# Mutating a nanobody against a Ceratobasidium CVNH domain protein

The target is a CVNH domain protein from Ceratobasidium sp. AG-Ba.

Target sequence (possibly one domain of the protein): MSFSRNSRNIHLEGDATLVAECERAGGRGFANSTLNLNTCLGNIDGSFKWGQTDYSLTALNVRLEGTVLKARLQRAESAAEFKESQVNLDDHIENHNGQLRYTP

Starting nanobody, numbered sequentially along the chain: EVQLQASGGGLVQPGGSLRLSCAASGILEHIVLMSWYRQAPGKQREVVATILDTGYKKYQDSVEGRFTISRDMAKNTVYLQMNSLKPEDTAVYFCNALKDTGELYQYWGQGTQVTVSS

In silico complex, binder last:
């Protein structure tokens, strides 16, 4: 279940930390939660890849627009080539009882 | 304007070591990475090692484990430590900086010759 349905104040701190206020189970209010996206997203030849790691280390201009993470990601075969890329965090990030969690 | 001064090349025997230096000067804001390239006679220039402003390092497969790129932020200098040199490493080595001000621009230094000969 996508996290944006029951989370608010969704934003990025730095290049890799997803931050949100996430509703707890049973309507028990909201919890502040963070998730280091470098633990679950990588950069493969200029594209975001779920299940890989450390995309921000080879990224430029990282920003979050709504739930869509955007960046220019370095291509594998050239030091100077970057590809503008994006990924929707709702595709694999869920709110589990007030905590952001990557779900494969 | 970015000016890059590469140095440290020379003649060494196989198995030897060299350390290349690349000093950057001029307008250095917005440099997002620096790289070493090399060009052997009759071949295209190829990237050998890159260090990004995030600290991330990348190497060409043929040099990984033998070459180490590093940076001294205070001196605006990038180094390439080249160990276990092989004749195949013979080339002119060039330093490169990439700026990002909304568009990507490359700056090149003059080359330094590395010759590995028995």
């Amino acid at each position: 279940m996508s996290f944006s349905r029951n989370s608010r104040n969704i934003h990025l701190e730095g290049d890799a930390t997803l931050v949100a206020e996430c509703e707890r189970a049973g309507g028990r209010g909201f919890a502040n939660s963070t998730l280091n996206l470098n633990t679950c997203l990588g950069n493969i030849d200029g594209s975001f890849k779920w299940g890989q790691t450390d995309y921000s280390l080879t990224a430029l201009n990282v920003r979050l627009e709504g739930t869509v993470l955007k960046a220019r990601l370095q291509r594998a075969e050239s030091a100077a080539e970057f590809k503008e890329s994006q990924v929707n965090l709702d595709d694999h990030i869920e709110n589990h009882n007030g905590q952001l969690r990557y779900t494969p | 304007e970015v000016q890059l001064q590469a140095s440290g090349g020379g003649l060494v025997q196989p198995g030897g070591s060299l350390r290349l230096s690349c000093a950057a000067s001029g307008i250095l804001e917005h440099i997002v990475l620096m790289s070493w390239y090399r060009q052997a006679p009759g071949k295209q220039r190829e990237v050998v090692a890159t260090i990004l402003d995030t600290g991330y390092k990348k190497y060409q497969d043929s040099v990984e484990g033998r070459f180490t790129i590093s940076r001294d932020m205070a001196k605006n200098t990038v180094y390439l430590q080249m160990n276990s040199l092989k004749p195949e490493d013979t080339a002119v080595y060039f330093c490169n900086a990439l700026k990002d001000t909304g568009e990507l621009y490359q700056y090149w230094g003059q080359g330094t010759q590395v010759t590995v000969s028995s």

Every structure and effect described here is a prediction, and none rests on measured binding.

1. L33M/S35D is a large predicted loss for binding. In the starting design, which is the first parent sequence, binder L33 in CDR1 packs against target F82, while nearby S35 only grazes target A79. The variant has no reliable pose, so its contacts cannot be read. An aspartate beside a nonpolar alanine may pay to shed its water without finding a partner, but the flexible methionine could equally be responsible.

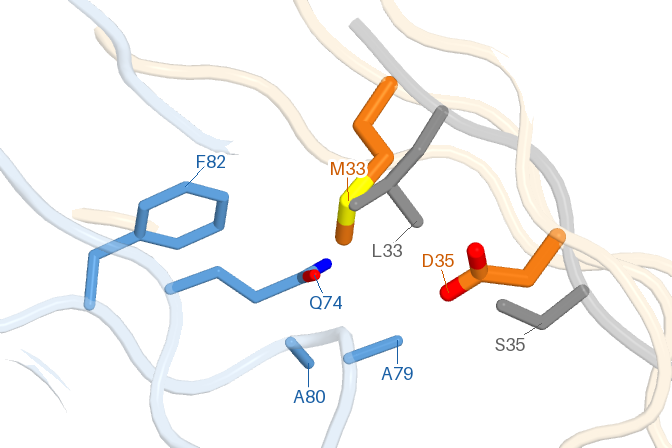
L33M/S35D near target Q74, A79, A80 and F82, with old side chains in gray, new ones in orange and target residues in blue. Here and below, any dashes link polar atoms that lie close in one sampled model; the text counts only contacts that most of the models share.

2. Engineered into the parent sequence, the D100Y mutation is predicted to tighten binding greatly. Binder D100 in CDR3 forms a salt bridge with target R72. Tyrosine gives that up and instead packs against target L60, N61 and R72. An exposed salt bridge is often worth little because water competes for both charges, whereas a ring can cover a leucine and lie along an arginine. That broader burial probably explains the gain. Y100 is carried forward.

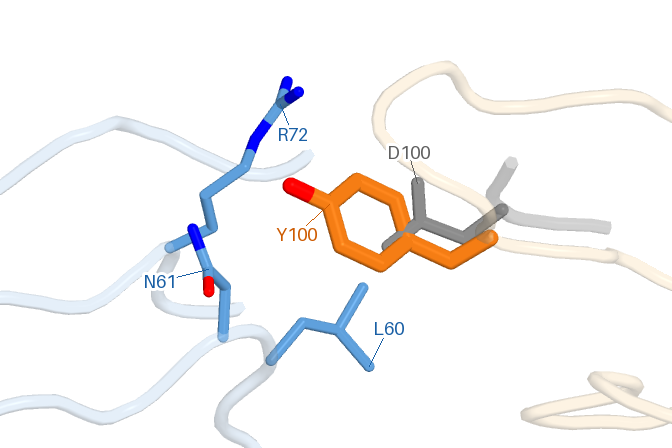
D100Y with target L60, N61 and R72.

3. With the parent sequence as the baseline, L98F/L104V sharply lowers predicted affinity. Both positions are in CDR3: binder L98 rests on target A80 and F82, and L104 lightly brushes target L60, R72, A80 and F82. No trustworthy pose emerges for the variant. Enlarging one leucine while shortening the other may spoil their fit around F82, though the two effects cannot be separated.

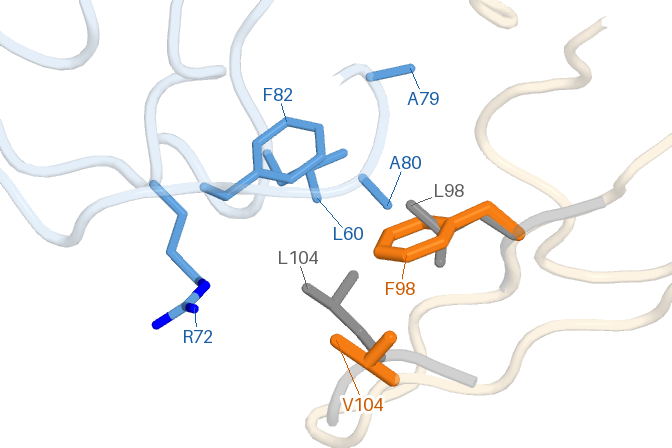
L98F/L104V with target L60, R72, A79, A80 and F82.

4. T54F is a major loss for modelled binding. Binder T54 in CDR2 packs on target L57 and hydrogen-bonds to its backbone. Phenylalanine has no hydroxyl to offer, and the nanobody shifts so that F54 lies against target A79, A80 and F82. Binder K58 also loses its hydrogen bond to the backbone of target R75. The ring finds a hydrophobic surface, but apparently at the expense of a better overall arrangement.

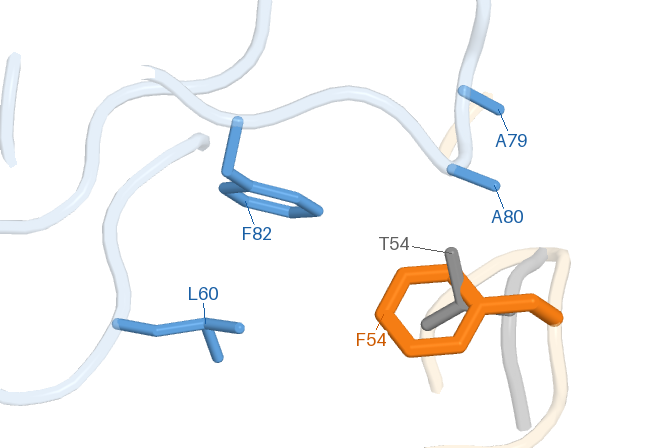
T54F with target L60, A79, A80 and F82, the old binder overlaid on the new pose.

5. Introduced into the parent sequence, the L104Y mutation loosens predicted binding severely. Binder L104 makes only glancing contact with target L60, R72, A80 and F82, so a larger residue might seem able to close the gap. Yet the tyrosine variant cannot be placed on the target with confidence. Its extra length or its hydroxyl may be hard to accommodate among these largely nonpolar neighbors.

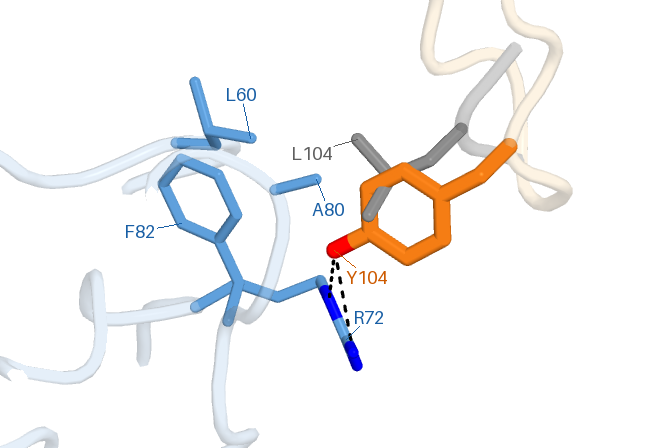
L104Y with target L60, R72, A80 and F82.

6. Relative to the parent sequence, L33F/Y100F greatly lowers computed affinity. Binder L33 packs on target A79 and F82, and Y100 covers target L60, N61 and R72. The variant yields no dependable pose. Removing the hydroxyl at 100 is chemically the smaller change, so crowding at 33 is a reasonable suspicion, but this pair does not establish it.

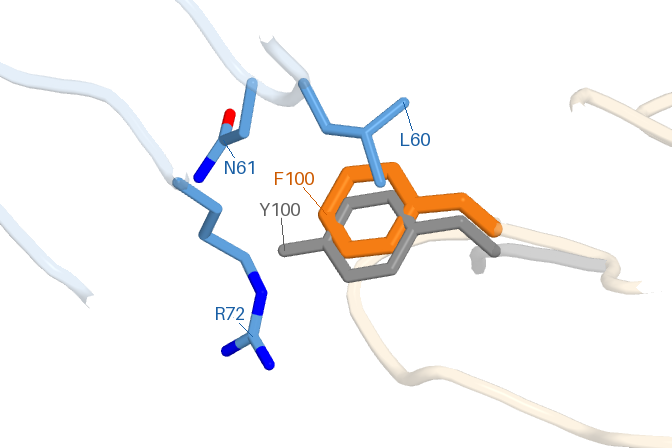
Y100F with target L60, N61 and R72.

7. L52W/Q106E is a predicted gain for binding. Binder L52 in CDR2 packs only on target T58, whereas the broad indole of W52 spans T58, A59, L60, Q74 and F82. In CDR3, E106 settles against target A80, which Q106 scarcely reaches, and L104 now packs on target R72. There are costs: binder L33 loses its packing on target F82, T50 its packing on A79, and T54 its hydrogen bond to the L57 backbone. The tryptophan's wide coverage is the likelier source of the gain, although neither mutation is tested alone. Both join the parent sequence.

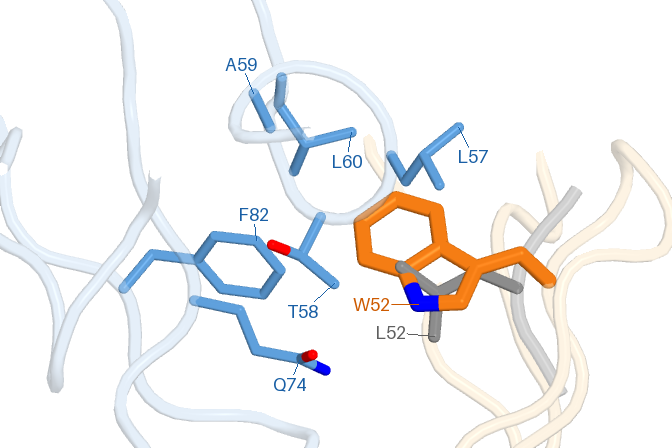
L52W with target L57, T58, A59, L60, Q74 and F82.

8. Built into the updated parent sequence, L33F/Y56D is predicted to loosen binding drastically. Binder L33 now only skims target Q74, A79 and F82, while Y56 in CDR2 packs against the helical target residues L57 and T58. No credible pose is found. Aspartate would replace an aromatic face with a charge beside a leucine, and phenylalanine at 33 again appears in a losing pair. Either could account for the result.

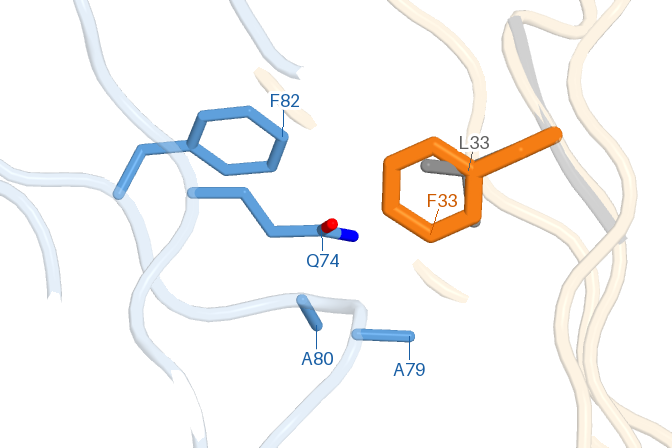
L33F with target Q74, A79, A80 and F82, the variant overlaid on the parent's pose.

9. Against the parent baseline, L98P lowers expected affinity by a wide margin. Binder L98 lies on target A80 and F82, and with proline there the pose becomes uncertain. Proline lacks leucine's reach, removes a backbone NH and restricts the chain near the base of CDR3. The loss could therefore reflect missing packing, a distorted loop or both.

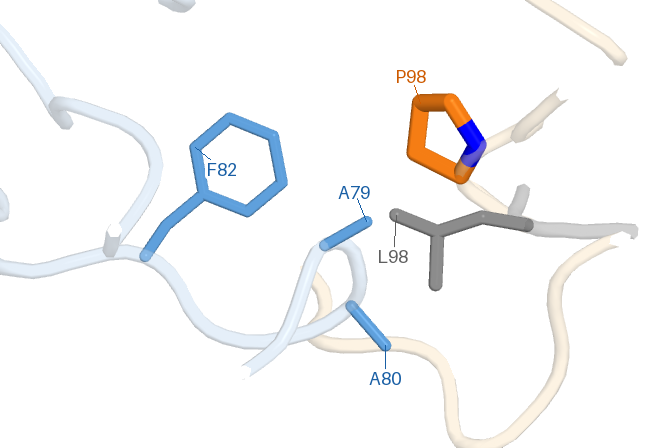
L98P with target A79, A80 and F82.

10. W52Q/E106W is a heavy predicted loss for binding. Binder W52 covers target T58, A59, L60, Q74 and F82, and E106 sits against target A80. The variant has no convincing pose. Glutamine is too narrow and polar to reproduce the indole's packing, and tryptophan may be too bulky at 106, though their shares of the loss are unknown.

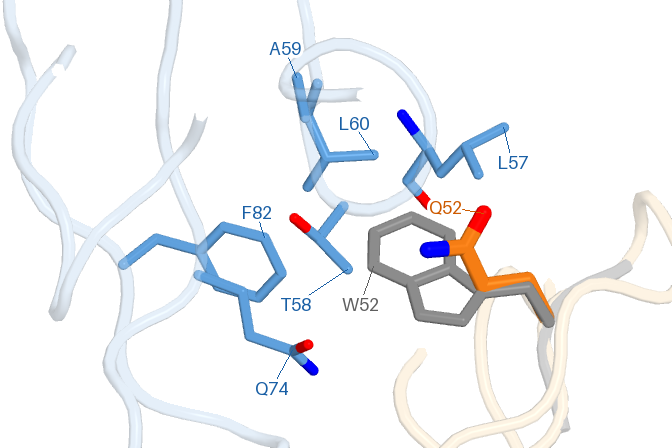
W52Q with target L57, T58, A59, L60, Q74 and F82, the variant overlaid on the parent's pose.

11. Engineered into the parent sequence, L33I/T50I roughly preserves predicted binding. Binder L33 and T50, the latter in CDR2, have only faint contacts. As isoleucines they pack on target F82 and A79 respectively, and binder W52 gains a hydrogen bond to target Q74. However, binder L98 loses its packing on F82, L104 loses R72, and binder D61 comes close to the like-charged target E77. The gains and losses seem to cancel, and the parent sequence is kept.

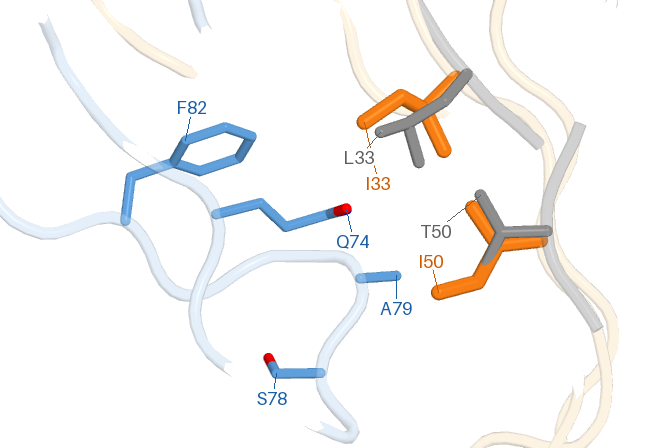
L33I/T50I with target Q74, S78, A79 and F82.

12. With the parent sequence as the baseline, L33Y steeply lowers predicted affinity. Binder L33 is in marginal contact with target Q74, A79 and F82, yet tyrosine leaves no reliable pose. This single mutation shows that a change at 33 is enough to cause a large loss. Together with the phenylalanine variants, it suggests that a loosely touching side chain need not have room for a ring.

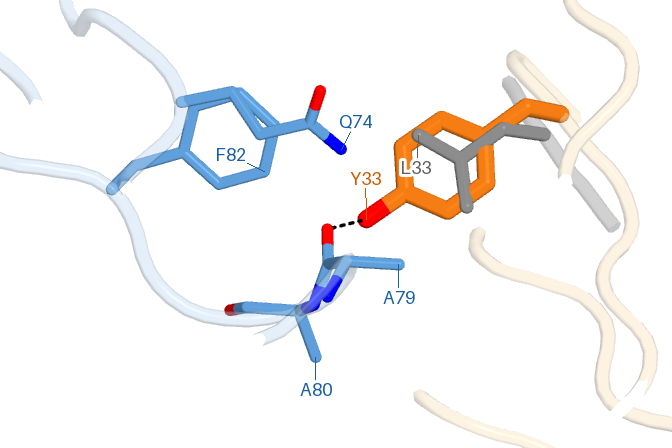
L33Y with target Q74, A79, A80 and F82.

13. L98D is a large loss for computed binding. It replaces the binder leucine packed on target A80 and F82 with a short, charged side chain, and no pose can be trusted. Neither target side chain can compensate a buried carboxylate. Since proline also fails here, the position seems to need leucine's shape as well as its nonpolar character.

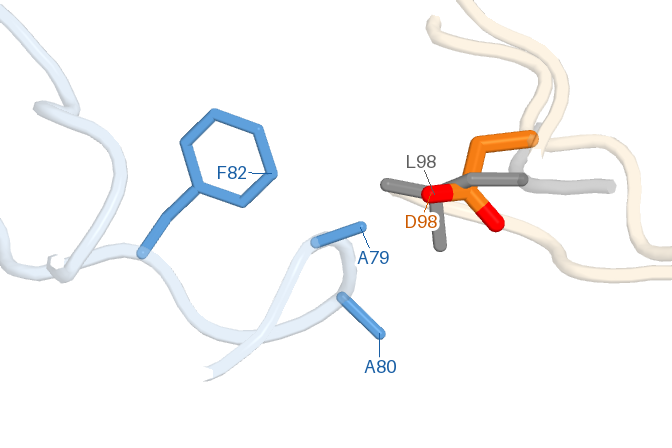
L98D with target A79, A80 and F82.

14. Placed in the parent sequence, the L33K mutation is expected to loosen binding greatly. The light contacts of binder L33 with target Q74, A79 and F82 give way to an unresolved pose. Lysine brings length and a positive charge to neighbors that offer no negative one. Of the replacements tried at 33, only the compact, aliphatic isoleucine appears in a variant that holds its ground.

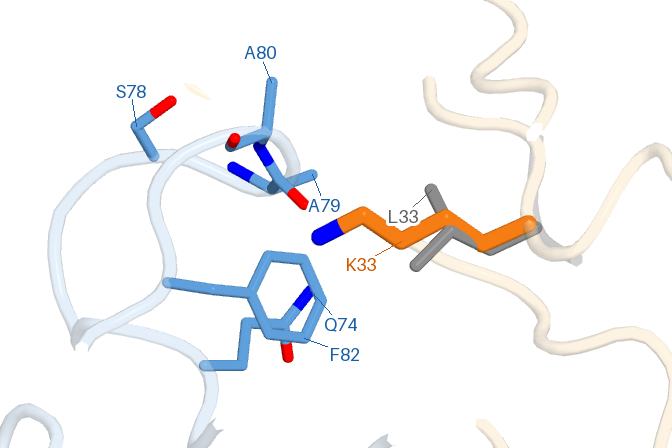
L33K with target Q74, S78, A79, A80 and F82, the variant overlaid on the parent's pose.

15. Compared with the parent sequence, L104W/E106Y lowers modelled affinity dramatically. Binder L104 packs between target R72 and F82, and E106 against target A80. With large aromatics at both CDR3 positions, the complex has no well-defined pose. Crowding is plausible and would fit the earlier variants carrying Y104 or W106, but neither mutation is isolated here.

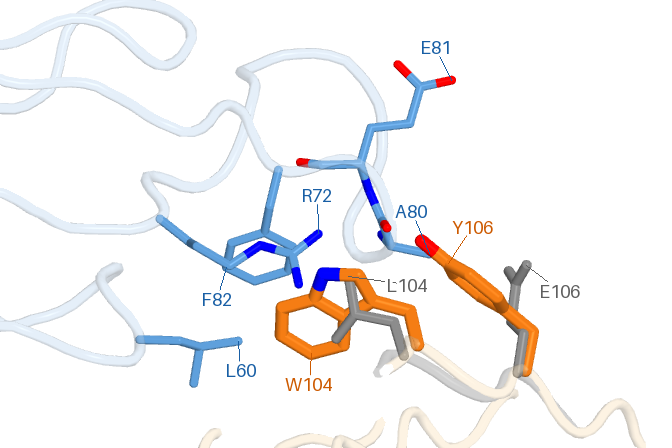
L104W/E106Y with target L60, R72, A80, E81 and F82, the variant overlaid on the parent's pose.

16. G102R is a severe predicted loss for binding. Binder G102 in CDR3 just brushes target R72, while the new arginine just brushes target L57. Such slight contacts do not explain the size of the loss. The loop may need a backbone shape that glycine adopts easily, or a positive charge near R72 may be unfavorable.

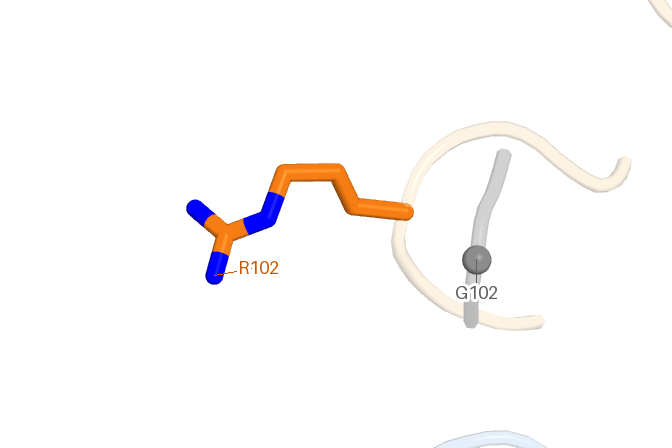
G102R, with the old binder overlaid on the new pose and no target residue near enough to draw.

17. Engineered into the parent sequence, the L104F mutation leaves predicted binding about the same. Binder F104 keeps leucine's packing on target R72 and F82 and extends to L60, without a clear benefit, so L104 stays. A ring evidently can fit here. That points to the hydroxyl as the trouble with L104Y, although that variant was made from an earlier parent sequence.

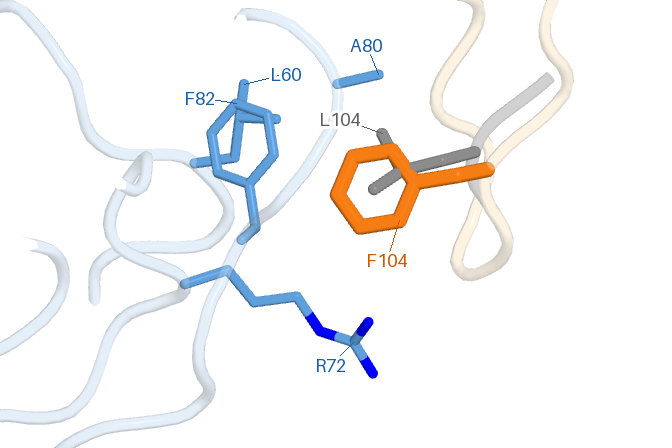
L104F with target L60, R72, A80 and F82.

18. Taking the parent sequence as the baseline, S35F/Y56V markedly lowers predicted affinity, a large loss. Binder F35 packs on target A79, which serine hardly touches, and framework V47 joins it there. Binder W52 also gains a hydrogen bond to target Q74. But V56 keeps only L57 of the tyrosine's target partners, losing T58, and binder E106 comes away from target A80. The added contacts apparently cannot make up for those lost, though either mutation may be responsible.

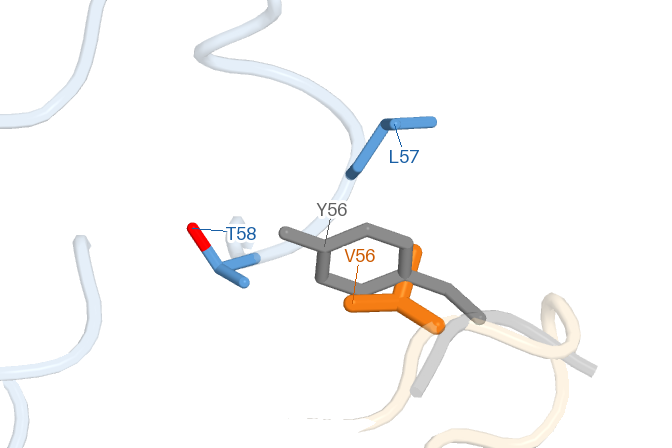
Y56V with target L57 and T58.

19. W52F/Y56H is a predicted loss for binding. Binder F52 retains only target T58, giving up A59, L60, Q74 and F82, while H56 holds L57 but loses T58. Binder L33 regains its packing on target F82, and L104 loses R72. Both positions remain aromatic but cover less surface, which suggests that ring size matters in this part of CDR2. The parent sequence is retained.

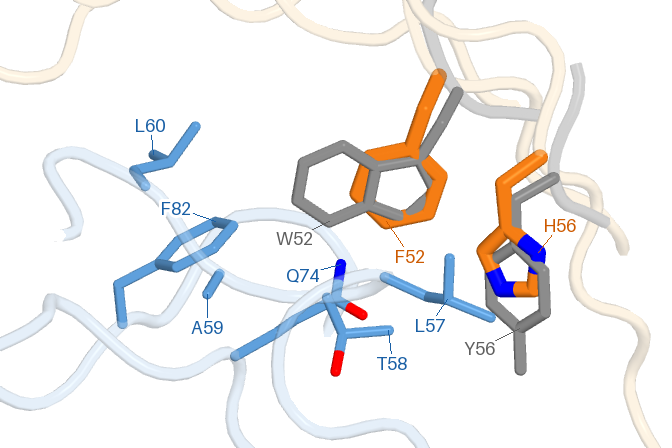
W52F/Y56H with target L57, T58, A59, L60, Q74 and F82.

The best design overall is variant 7, carrying L52W/D100Y/Q106E. It is predicted to bind far better than the starting nanobody, and its interface is modelled with confidence.

Final sequence: EVQLQASGGGLVQPGGSLRLSCAASGILEHIVLMSWYRQAPGKQREVVATIWDTGYKKYQDSVEGRFTISRDMAKNTVYLQMNSLKPEDTAVYFCNALKYTGELYEYWGQGTQVTVSS

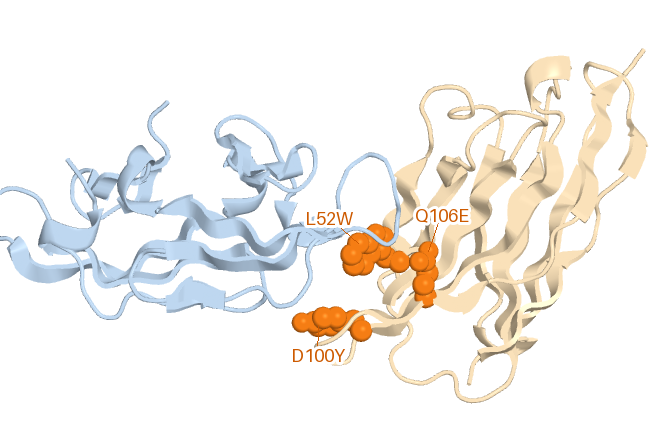
The final complex, with the target in pale blue, the binder in pale orange and the side chains that differ from the start as orange spheres.

For this target, the predictions favor broad aromatic coverage around L60 and closely fitted nonpolar packing around F82. Tyrosine at binder position 100, lying across target L60, N61 and R72, has the clearest support and outperforms a salt-bridging aspartate. In CDR2, the favored pair is tryptophan at 52, reaching from target T58 to F82, and tyrosine at 56, over target L57 and T58. Every variant that shrinks either does worse, though always alongside another mutation.

In CDR3, the predictions favor leucine at 98 against target A80 and F82, leucine or phenylalanine at 104 against R72 and F82, and glycine at 102. E106 rests on target A80, but its own contribution is unresolved. Binder V32 adds packing on target L60, while K58 hydrogen-bonds to target Q74 and framework Y37 to the backbone of target A79. These last three positions are untested.

The predictions argue against tyrosine or lysine at 33, where a compact aliphatic residue suits best, and against phenylalanine at 54, proline or aspartate at 98, arginine at 102 and tyrosine at 104. Large aromatics at 35 and 106 are doubtful, on evidence from paired mutations only. Extra bulk is favored where it spreads over the target's surface while leaving the nanobody's overall pose intact.